# Fitting an antibody Fv to HPr

The target is the phosphocarrier protein HPr from Bacillota: MNNMNKMKIRLNATADVQEFVRAAEKCDFDIDIQYDSTIVDAKSILGIFSLGLAKIFTVNCHGENAEFVDAIQKFAVA

The starting binder is an antibody Fv: VH: QVQLVQSGAEVKKPGASVKVSCKAFGYTSTNYEMHWVRQAPGQGLEWVGWILFSDGRTNYAQKFQGRVTMTRDTSISTAYMELSRLRSDDTAVYYCARQDLNRPGAFIWGQGTMVTVSS VL: DIQMTQSPSSVSASVGDRVTIACRASESVDKILNWYQQRPGKAPQLLIYAASTLASGVPSRFSGSGSGTDFTLTINSLQPEDFATYYCQQMYDTEPTFGGGTKLEIK

A model of the two together, with the target as the first chain:
Amino acid sequence: MNNMNKMKIRLNATADVQEFVRAAEKCDFDIDIQYDSTIVDAKSILGIFSLGLAKIFTVNCHGENAEFVDAIQKFAVA
Amino acid sequence: QVQLVQSGAEVKKPGASVKVSCKAFGYTSTNYEMHWVRQAPGQGLEWVGWILFSDGRTNYAQKFQGRVTMTRDTSISTAYMELSRLRSDDTAVYYCARQDLNRPGAFIWGQGTMVTVSS
Amino acid sequence: DIQMTQSPSSVSASVGDRVTIACRASESVDKILNWYQQRPGKAPQLLIYAASTLASGVPSRFSGSGSGTDFTLTINSLQPEDFATYYCQQMYDTEPTFGGGTKLEIK
């Protein structure tokens, strides 16, 4: 069973961030992205840019969307 | 503080190639794109492409596909842009630019490299 | 790609004047819009990022506004050092694009 509430991802390029945000924007629920103690809106491209590239982020979904999970699996880390 | 220093001016004939270098100082990570932007005399800014310093992945503007090659050498913190089959309308200042993580979505710019293509 | 249209292409003004420069995107770029100042023979320098956030060290007479497709840069009480060319840039798309530039000239 896939747990969509918390996922770990890495975004290595600006294009990865742009693709991730585009996928998150299609969801009708809030999505948080966290690095260390900093939490930003996953739908905020500037927020994610401020966290930096190639970090391991925790994605916290406040809902479920299988298309979103499929779209971001390429960024998933173990 | 990150600083970008580029190689010196070049004069080339049509049909030749040019390779411009951009050395980064004061940076502590390889996980940034290095962008290249050019500006013909009296003209605006035109994006050429980027290279991700850590793994060498590139993205080129369609106009330059097949003529531009971007590379990097992580051991000396240097990115390169090579433009082949030069023509007179490639005459421009070529800038390297790196994303400024303190000001997200913005660039830190090198000083520019003038490339002149004349017969 | 996302086209950026900047207007006017040039403007003549006097020291002390207020100048407004417009930038329009062909599709929404949210607030991912930067403004640069470029003096002759120099690389562009960042003035404003995220549409309205002033870069460190930039005088408060500069301000930016807008989101989506329509953006403005305003310079209040123009100073001699402000006569330069100004560019907007979007970085919403994977290919960043620039406006055509606005040359601010002394009247």

Heavy and light chain residues carry the prefixes H: and L:, and target residues carry none. Numbering runs sequentially along each chain, not by an antibody scheme. Every structure and outcome here is computed, and none is measured in an assay.

The site has a mostly polar helical stretch, including T14, A15, D16, Q18, R22 and E25, and a hydrophobic helical patch of I45, L46 and F49. Loops supply N12, A13, K43, G52 and L53. At the start, the heavy chain meets A13 through D16 and F49, while the light chain meets A15, Q18, I45 and L46.

## 1. Position H:99

H:Q99, in CDR-H3, hydrogen-bonds to T14. Should we expect Q to L at position H:99 to leave binding intact, or change it?

Change it, for the better, the prediction says, and this candidate becomes the running best. Leucine only grazes T14, but H:W50 gains contact with A13 and H:N102 bonds to the L53 backbone, while H:P104 leaves F49. The benefit may come from the surrounding residues settling differently.

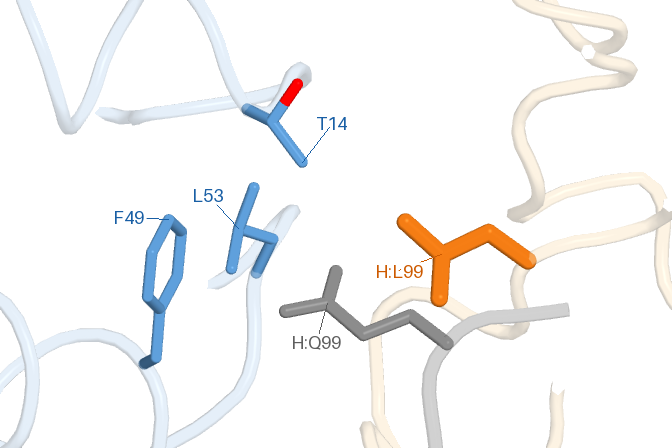
Q to L at position H:99, with the old side chain gray, the new one orange, and target residues T14, F49 and L53 blue. Throughout, dashed lines are the polar contacts of just the one model drawn; the text goes by what most predictions agree on, which may be fewer bonds.

## 2. Position H:101

H:L101, in CDR-H3, rests against L53, and their backbones share a hydrogen bond. How does binding shift, if at all, with L to N at position H:101?

Predicted binding hardly shifts, so the running best stands. Asparagine makes no lasting contact and H:N102 loses its bond to L53, but H:P104 returns to F49, which may compensate.

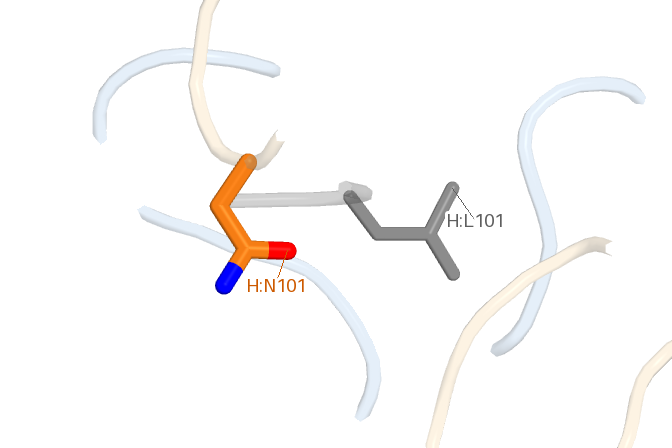
L to N at position H:101, with the old binder laid onto the new pose and no target residue near enough to draw.

## 3. Position H:102

Next door, H:N102 hydrogen-bonds to the L53 backbone. Does N to S at position H:102 damage the interface?

No, binding is expected to hold, though the replacement is not kept. Serine merely brushes G52, suggesting that the lost bond is worth little.

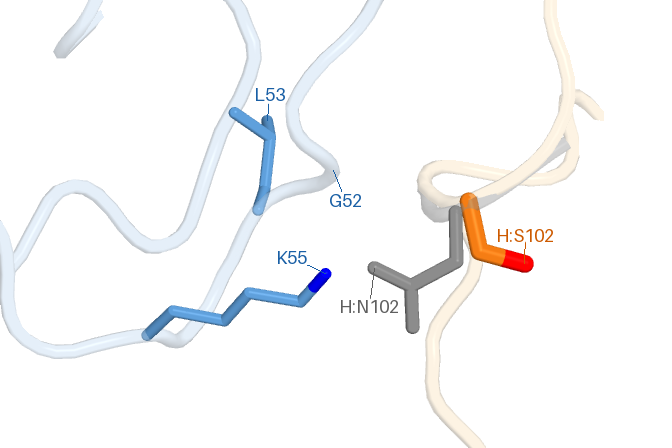
N to S at position H:102, with target residues G52, L53 and K55.

## 4. Positions H:104, L:32 and L:96

This candidate combines P to L at position H:104, I to L at position L:32, and P to S at position L:96. The prolines, in CDR-H3 and CDR-L3, have no lasting target contact, while L:I32 in CDR-L1 lies against I45 and L46. Do these replacements make the association less stable?

No, the modelled association becomes more stable, and all three enter the running best. H:L104 reaches F49, as does L:L32, which retains I45 and L46. L:S96 makes no lasting contact, and H:N102 loses its bond to L53. Fuller burial of the hydrophobic patch is a plausible reason, but this candidate cannot divide the credit.

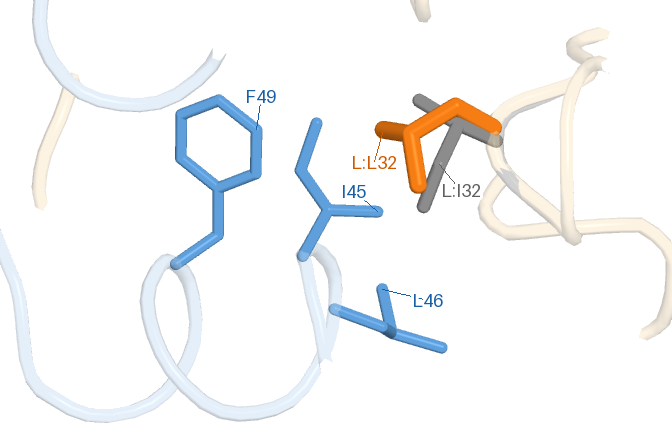
I to L at position L:32, with target residues I45, L46 and F49.

## 5. Position H:52

H:L52, in CDR-H2, sits against N12. Should we expect L to Y at position H:52 to preserve binding, or change it?

Change it, and much for the worse in the prediction. Tyrosine bonds to the N12 backbone and touches N12 and A13, while H:L99 gains T14 and H:L104 gains L46. However, H:W50 loses A13 and L:A50 loses L46. The larger ring may disturb how both chains sit, so added contacts need not mean a better fit.

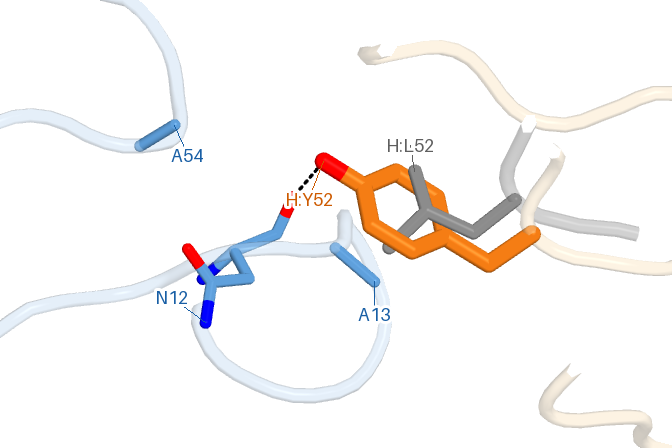
L to Y at position H:52, with target residues N12, A13 and A54.

## 6. Position H:104

H:L104 lies against F49. Can you tell how binding shifts, if at all, with L to N at position H:104?

Predicted binding shifts downward. Asparagine is close to leucine in size but keeps no hold on the target, probably because a polar amide is a poor partner for this hydrophobic patch.

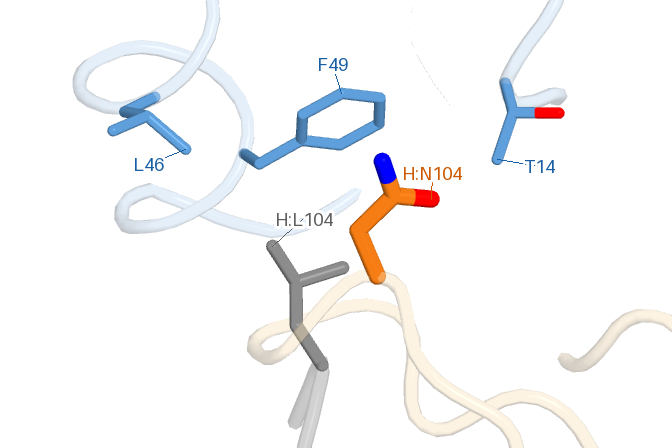
L to N at position H:104, with target residues T14, L46 and F49.

## 7. Position H:103

H:R103, in CDR-H3, has no persistent contact with HPr. Does R to N at position H:103 harm the interface?

No, it is predicted to benefit binding, and it joins the running best. Asparagine has no persistent contact either, and L:T94 loses a backbone hydrogen bond to Q18. The contacts do not explain the gain.

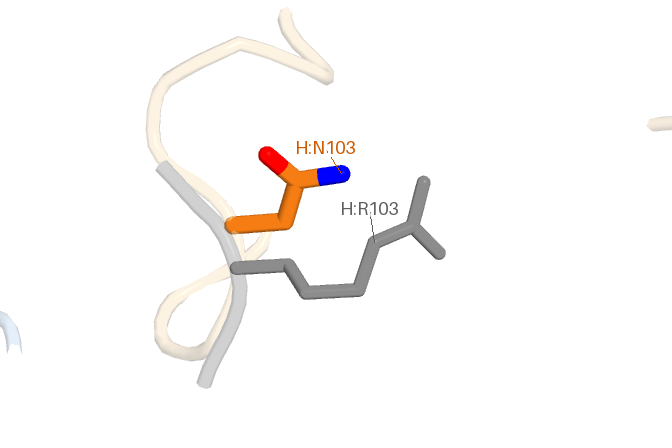
R to N at position H:103, with no target residue near enough to draw.

## 8. Position H:104

H:L104 still rests on F49. Does L to P at position H:104, restoring the starting residue, make the association less stable?

Yes, the computed association becomes far less stable. Proline fails to hold F49 here, although L:T94 regains its backbone bond to Q18. This isolates one replacement from candidate 4 and, together with the asparagine result, suggests that the position needs both hydrophobicity and reach.

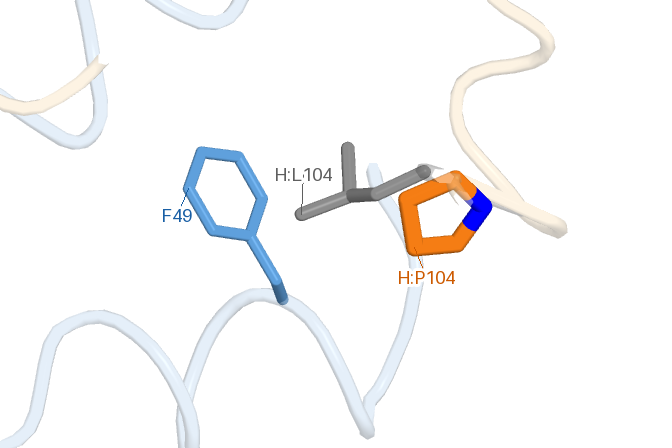
L to P at position H:104, with target residue F49.

## 9. Position H:102

In the running best, H:N102 only skims G52 and L53. Will N to F at position H:102 leave binding intact, or change it?

Change it, for the worse, according to the prediction. Phenylalanine scarcely reaches L53. Since serine is tolerated in candidate 3, the trouble may be a bulky hydrophobic ring with nowhere to bury itself.

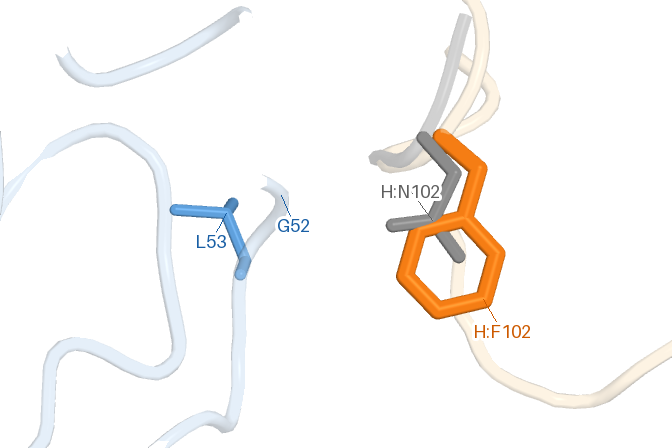
N to F at position H:102, with target residues G52 and L53.

## 10. Position H:33

H:E33, in CDR-H1, presses against T14 and hydrogen-bonds to both its backbone and its side chain. Which way does binding shift, if at all, with E to N at position H:33?

Predicted binding shifts sharply downward, and the Fv can no longer be placed reliably on HPr. The shorter, neutral asparagine probably cannot reproduce glutamate's two bonds.

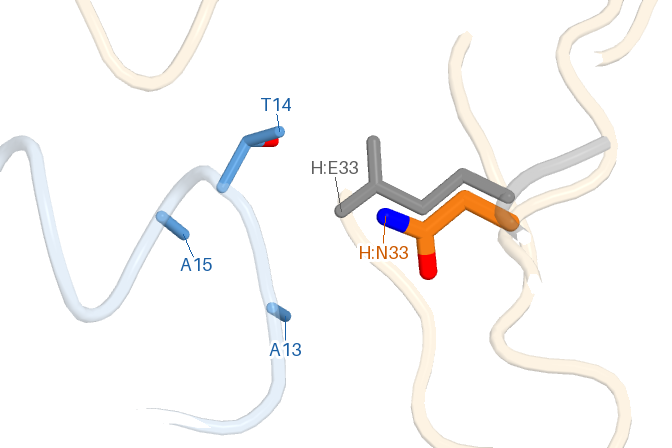
E to N at position H:33, with the variant laid onto the earlier design's pose beside target residues A13, T14 and A15.

## 11. Positions H:50, H:101 and L:93

H:W50 in CDR-H2 covers A13 and A15, and H:L101 touches L53. L:D93 in CDR-L3 bonds through its backbone to Q18 and forms a salt bridge with R22. Do W to S at position H:50, L to S at position H:101, and D to S at position L:93 together damage the interface?

Yes, binding is expected to suffer greatly. H:S50 loses hold of the target, and L:S93 keeps Q18 but gives up the salt bridge. H:S101 still touches L53 and adds a backbone bond to it, while H:L52 gains A13. The missing ring and charge are likely suspects, though neither is tested alone here.

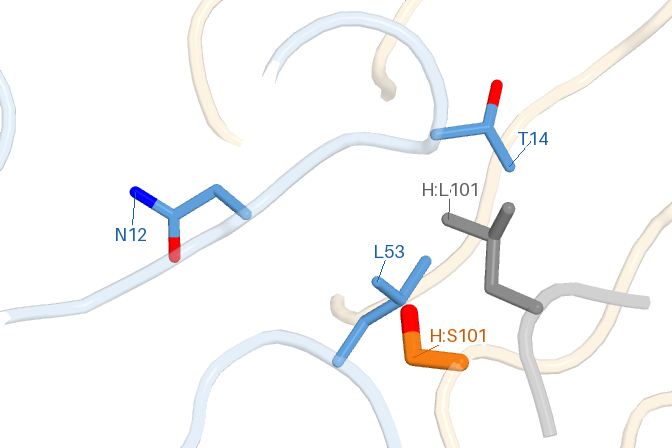
L to S at position H:101, with target residues N12, T14 and L53.

## 12. Position L:93

L:D93 holds Q18 with its backbone and R22 with its charge. Does D to E at position L:93 make the association less stable?

Yes, predicted stability falls, even though glutamate keeps both interactions. Its neighbour L:T94 trades close packing against A15 and Q18 for hydrogen bonds to Q18. The extra methylene may nudge the loop out of its better fit.

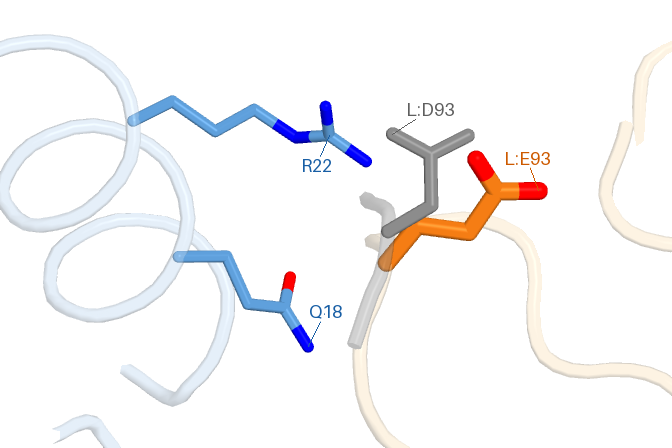
D to E at position L:93, with target residues Q18 and R22.

## 13. Position L:30

L:D30, in CDR-L1, touches I45 and sits near E25, another negative charge. Should we expect D to G at position L:30 to leave binding as it is, or change it?

Change it, for the worse, in the model. Glycine makes no lasting contact, and L:Y92 also loses I45. That packing seems to outweigh any relief from repulsion, and glycine may also loosen the loop.

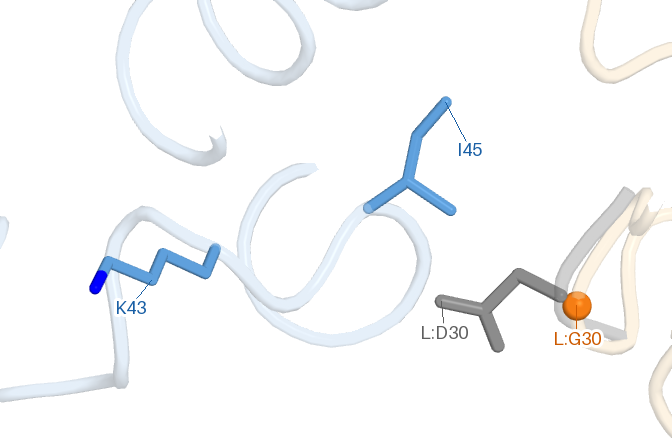
D to G at position L:30, with target residues K43 and I45.

## 14. Position L:92

L:Y92, in CDR-L3, lies against R22 and I45 and hydrogen-bonds to E25. How does binding move, if at all, with Y to K at position L:92?

Computed binding moves downward. Lysine forms a salt bridge with E25 and retains I45, but the R22 contact disappears and L:D30 loses I45. A charge pair apparently cannot replace the ring's broad surface, particularly near the positive R22.

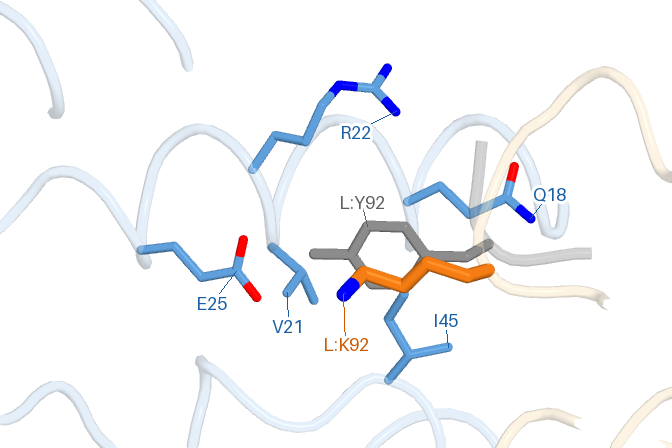
Y to K at position L:92, with target residues Q18, V21, R22, E25 and I45.

## 15. Position H:33

Recall the two hydrogen bonds from H:E33 to T14. Does E to D at position H:33, which keeps the charge, damage the interface?

Yes, predicted binding suffers badly, and no dependable bound arrangement emerges. Aspartate is one methylene shorter, so charge without reach appears insufficient.

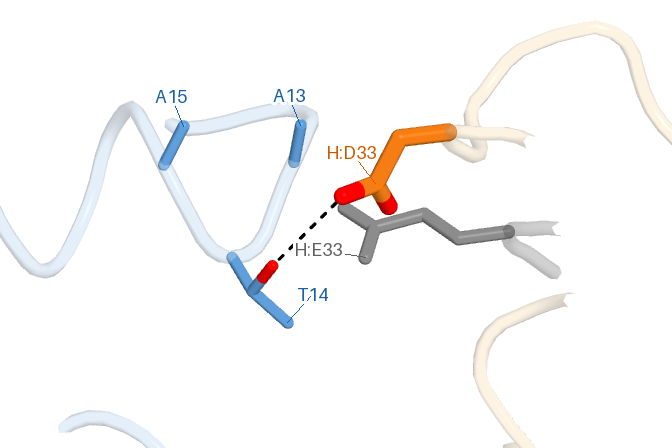
E to D at position H:33, with target residues A13, T14 and A15.

## 16. Position H:33

E to S at position H:33 puts a small hydroxyl in place of the carboxylate bonded to T14. Does that make the association less stable?

Yes, the modelled association becomes much less stable, and the placement on HPr is again uncertain. All three shorter residues fail, consistent with a need for glutamate's length and bonding geometry.

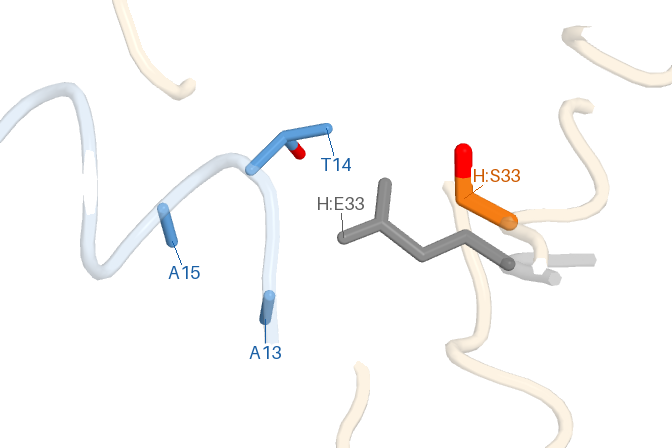
E to S at position H:33, with target residues A13, T14 and A15.

## 17. Position H:31

H:N31, in CDR-H1, makes only glancing contact with L53. Would you expect N to I at position H:31 to leave binding intact, or change it?

Change it, and the prediction is far worse. Isoleucine has no lasting target contact, but so small a loss does not explain so large a fall. An effect on loop shape is one possibility.

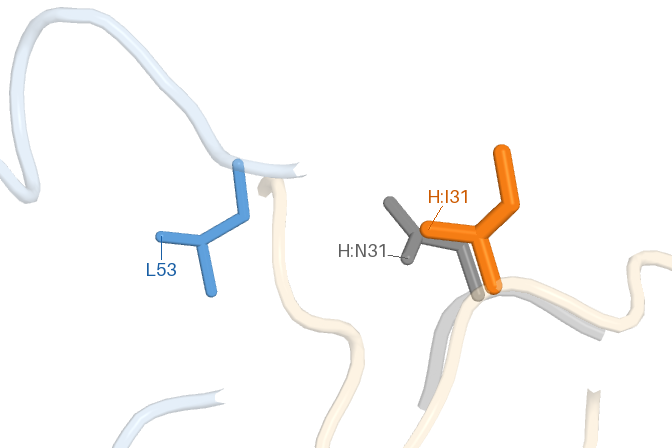
N to I at position H:31, with target residue L53.

## 18. Position H:50

H:W50 spans A13 and A15. How does binding shift, if at all, with W to Y at position H:50?

Predicted binding shifts downward, so tryptophan stays. Tyrosine keeps A13 but exchanges packing against A15 for a hydrogen bond to its backbone. The broader indole probably covers the two alanines better.

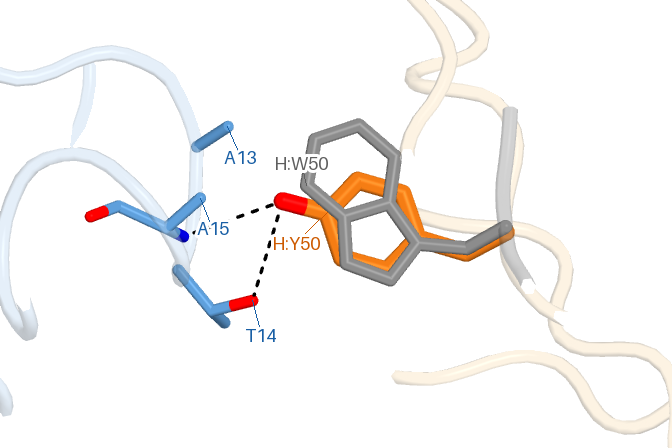
W to Y at position H:50, with target residues A13, T14 and A15.

## What HPr asks of a binder

The overall best is candidate 7: VH: QVQLVQSGAEVKKPGASVKVSCKAFGYTSTNYEMHWVRQAPGQGLEWVGWILFSDGRTNYAQKFQGRVTMTRDTSISTAYMELSRLRSDDTAVYYCARLDLNNLGAFIWGQGTMVTVSS VL: DIQMTQSPSSVSASVGDRVTIACRASESVDKLLNWYQQRPGKAPQLLIYAASTLASGVPSRFSGSGSGTDFTLTINSLQPEDFATYYCQQMYDTESTFGGGTKLEIK

It carries H:L99, H:N103, H:L104, L:L32 and L:S96. It is predicted to bind far better than the start, with a confidently modelled interface.

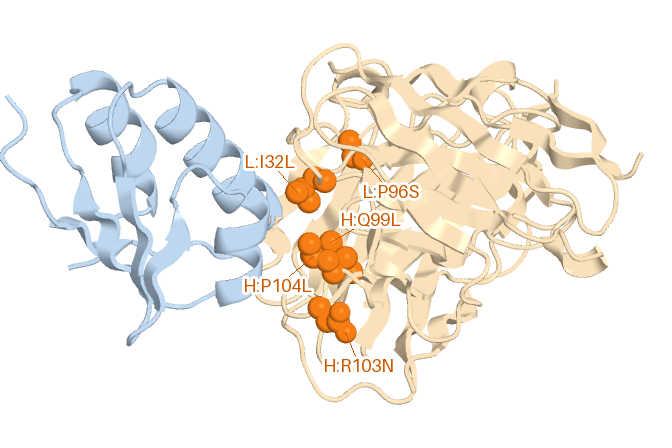
The whole final complex, with the target pale blue, the binder pale orange, and side chains that differ from the start as orange spheres.

Along the polar stretch, the predictions favor glutamate at H:33 for T14, tryptophan at H:50 over A13 and A15, and leucine rather than tyrosine at H:52 beside N12. They favor tyrosine at L:92 against R22, E25 and I45, and aspartate at L:93 for Q18 and R22. H:R57 pairs with D16, and L:M91 and L:T94 also meet Q18, but these positions are untested.

On the hydrophobic patch, the predictions favor leucine at H:104 against F49 and keeping L:D30 against I45. Leucine at L:32 spans I45, L46 and F49, though its separate contribution is unknown. They also prefer leucine at H:99 and asparagine at H:31 and H:103, despite little direct contact.

The predictions argue against shortening H:33, shrinking H:50, lengthening L:93, placing asparagine or proline at H:104, or adding an aromatic ring at H:52 or H:102. At H:50, L:92 and L:94, they favor keeping the existing packing over trading it for a new hydrogen bond or salt bridge.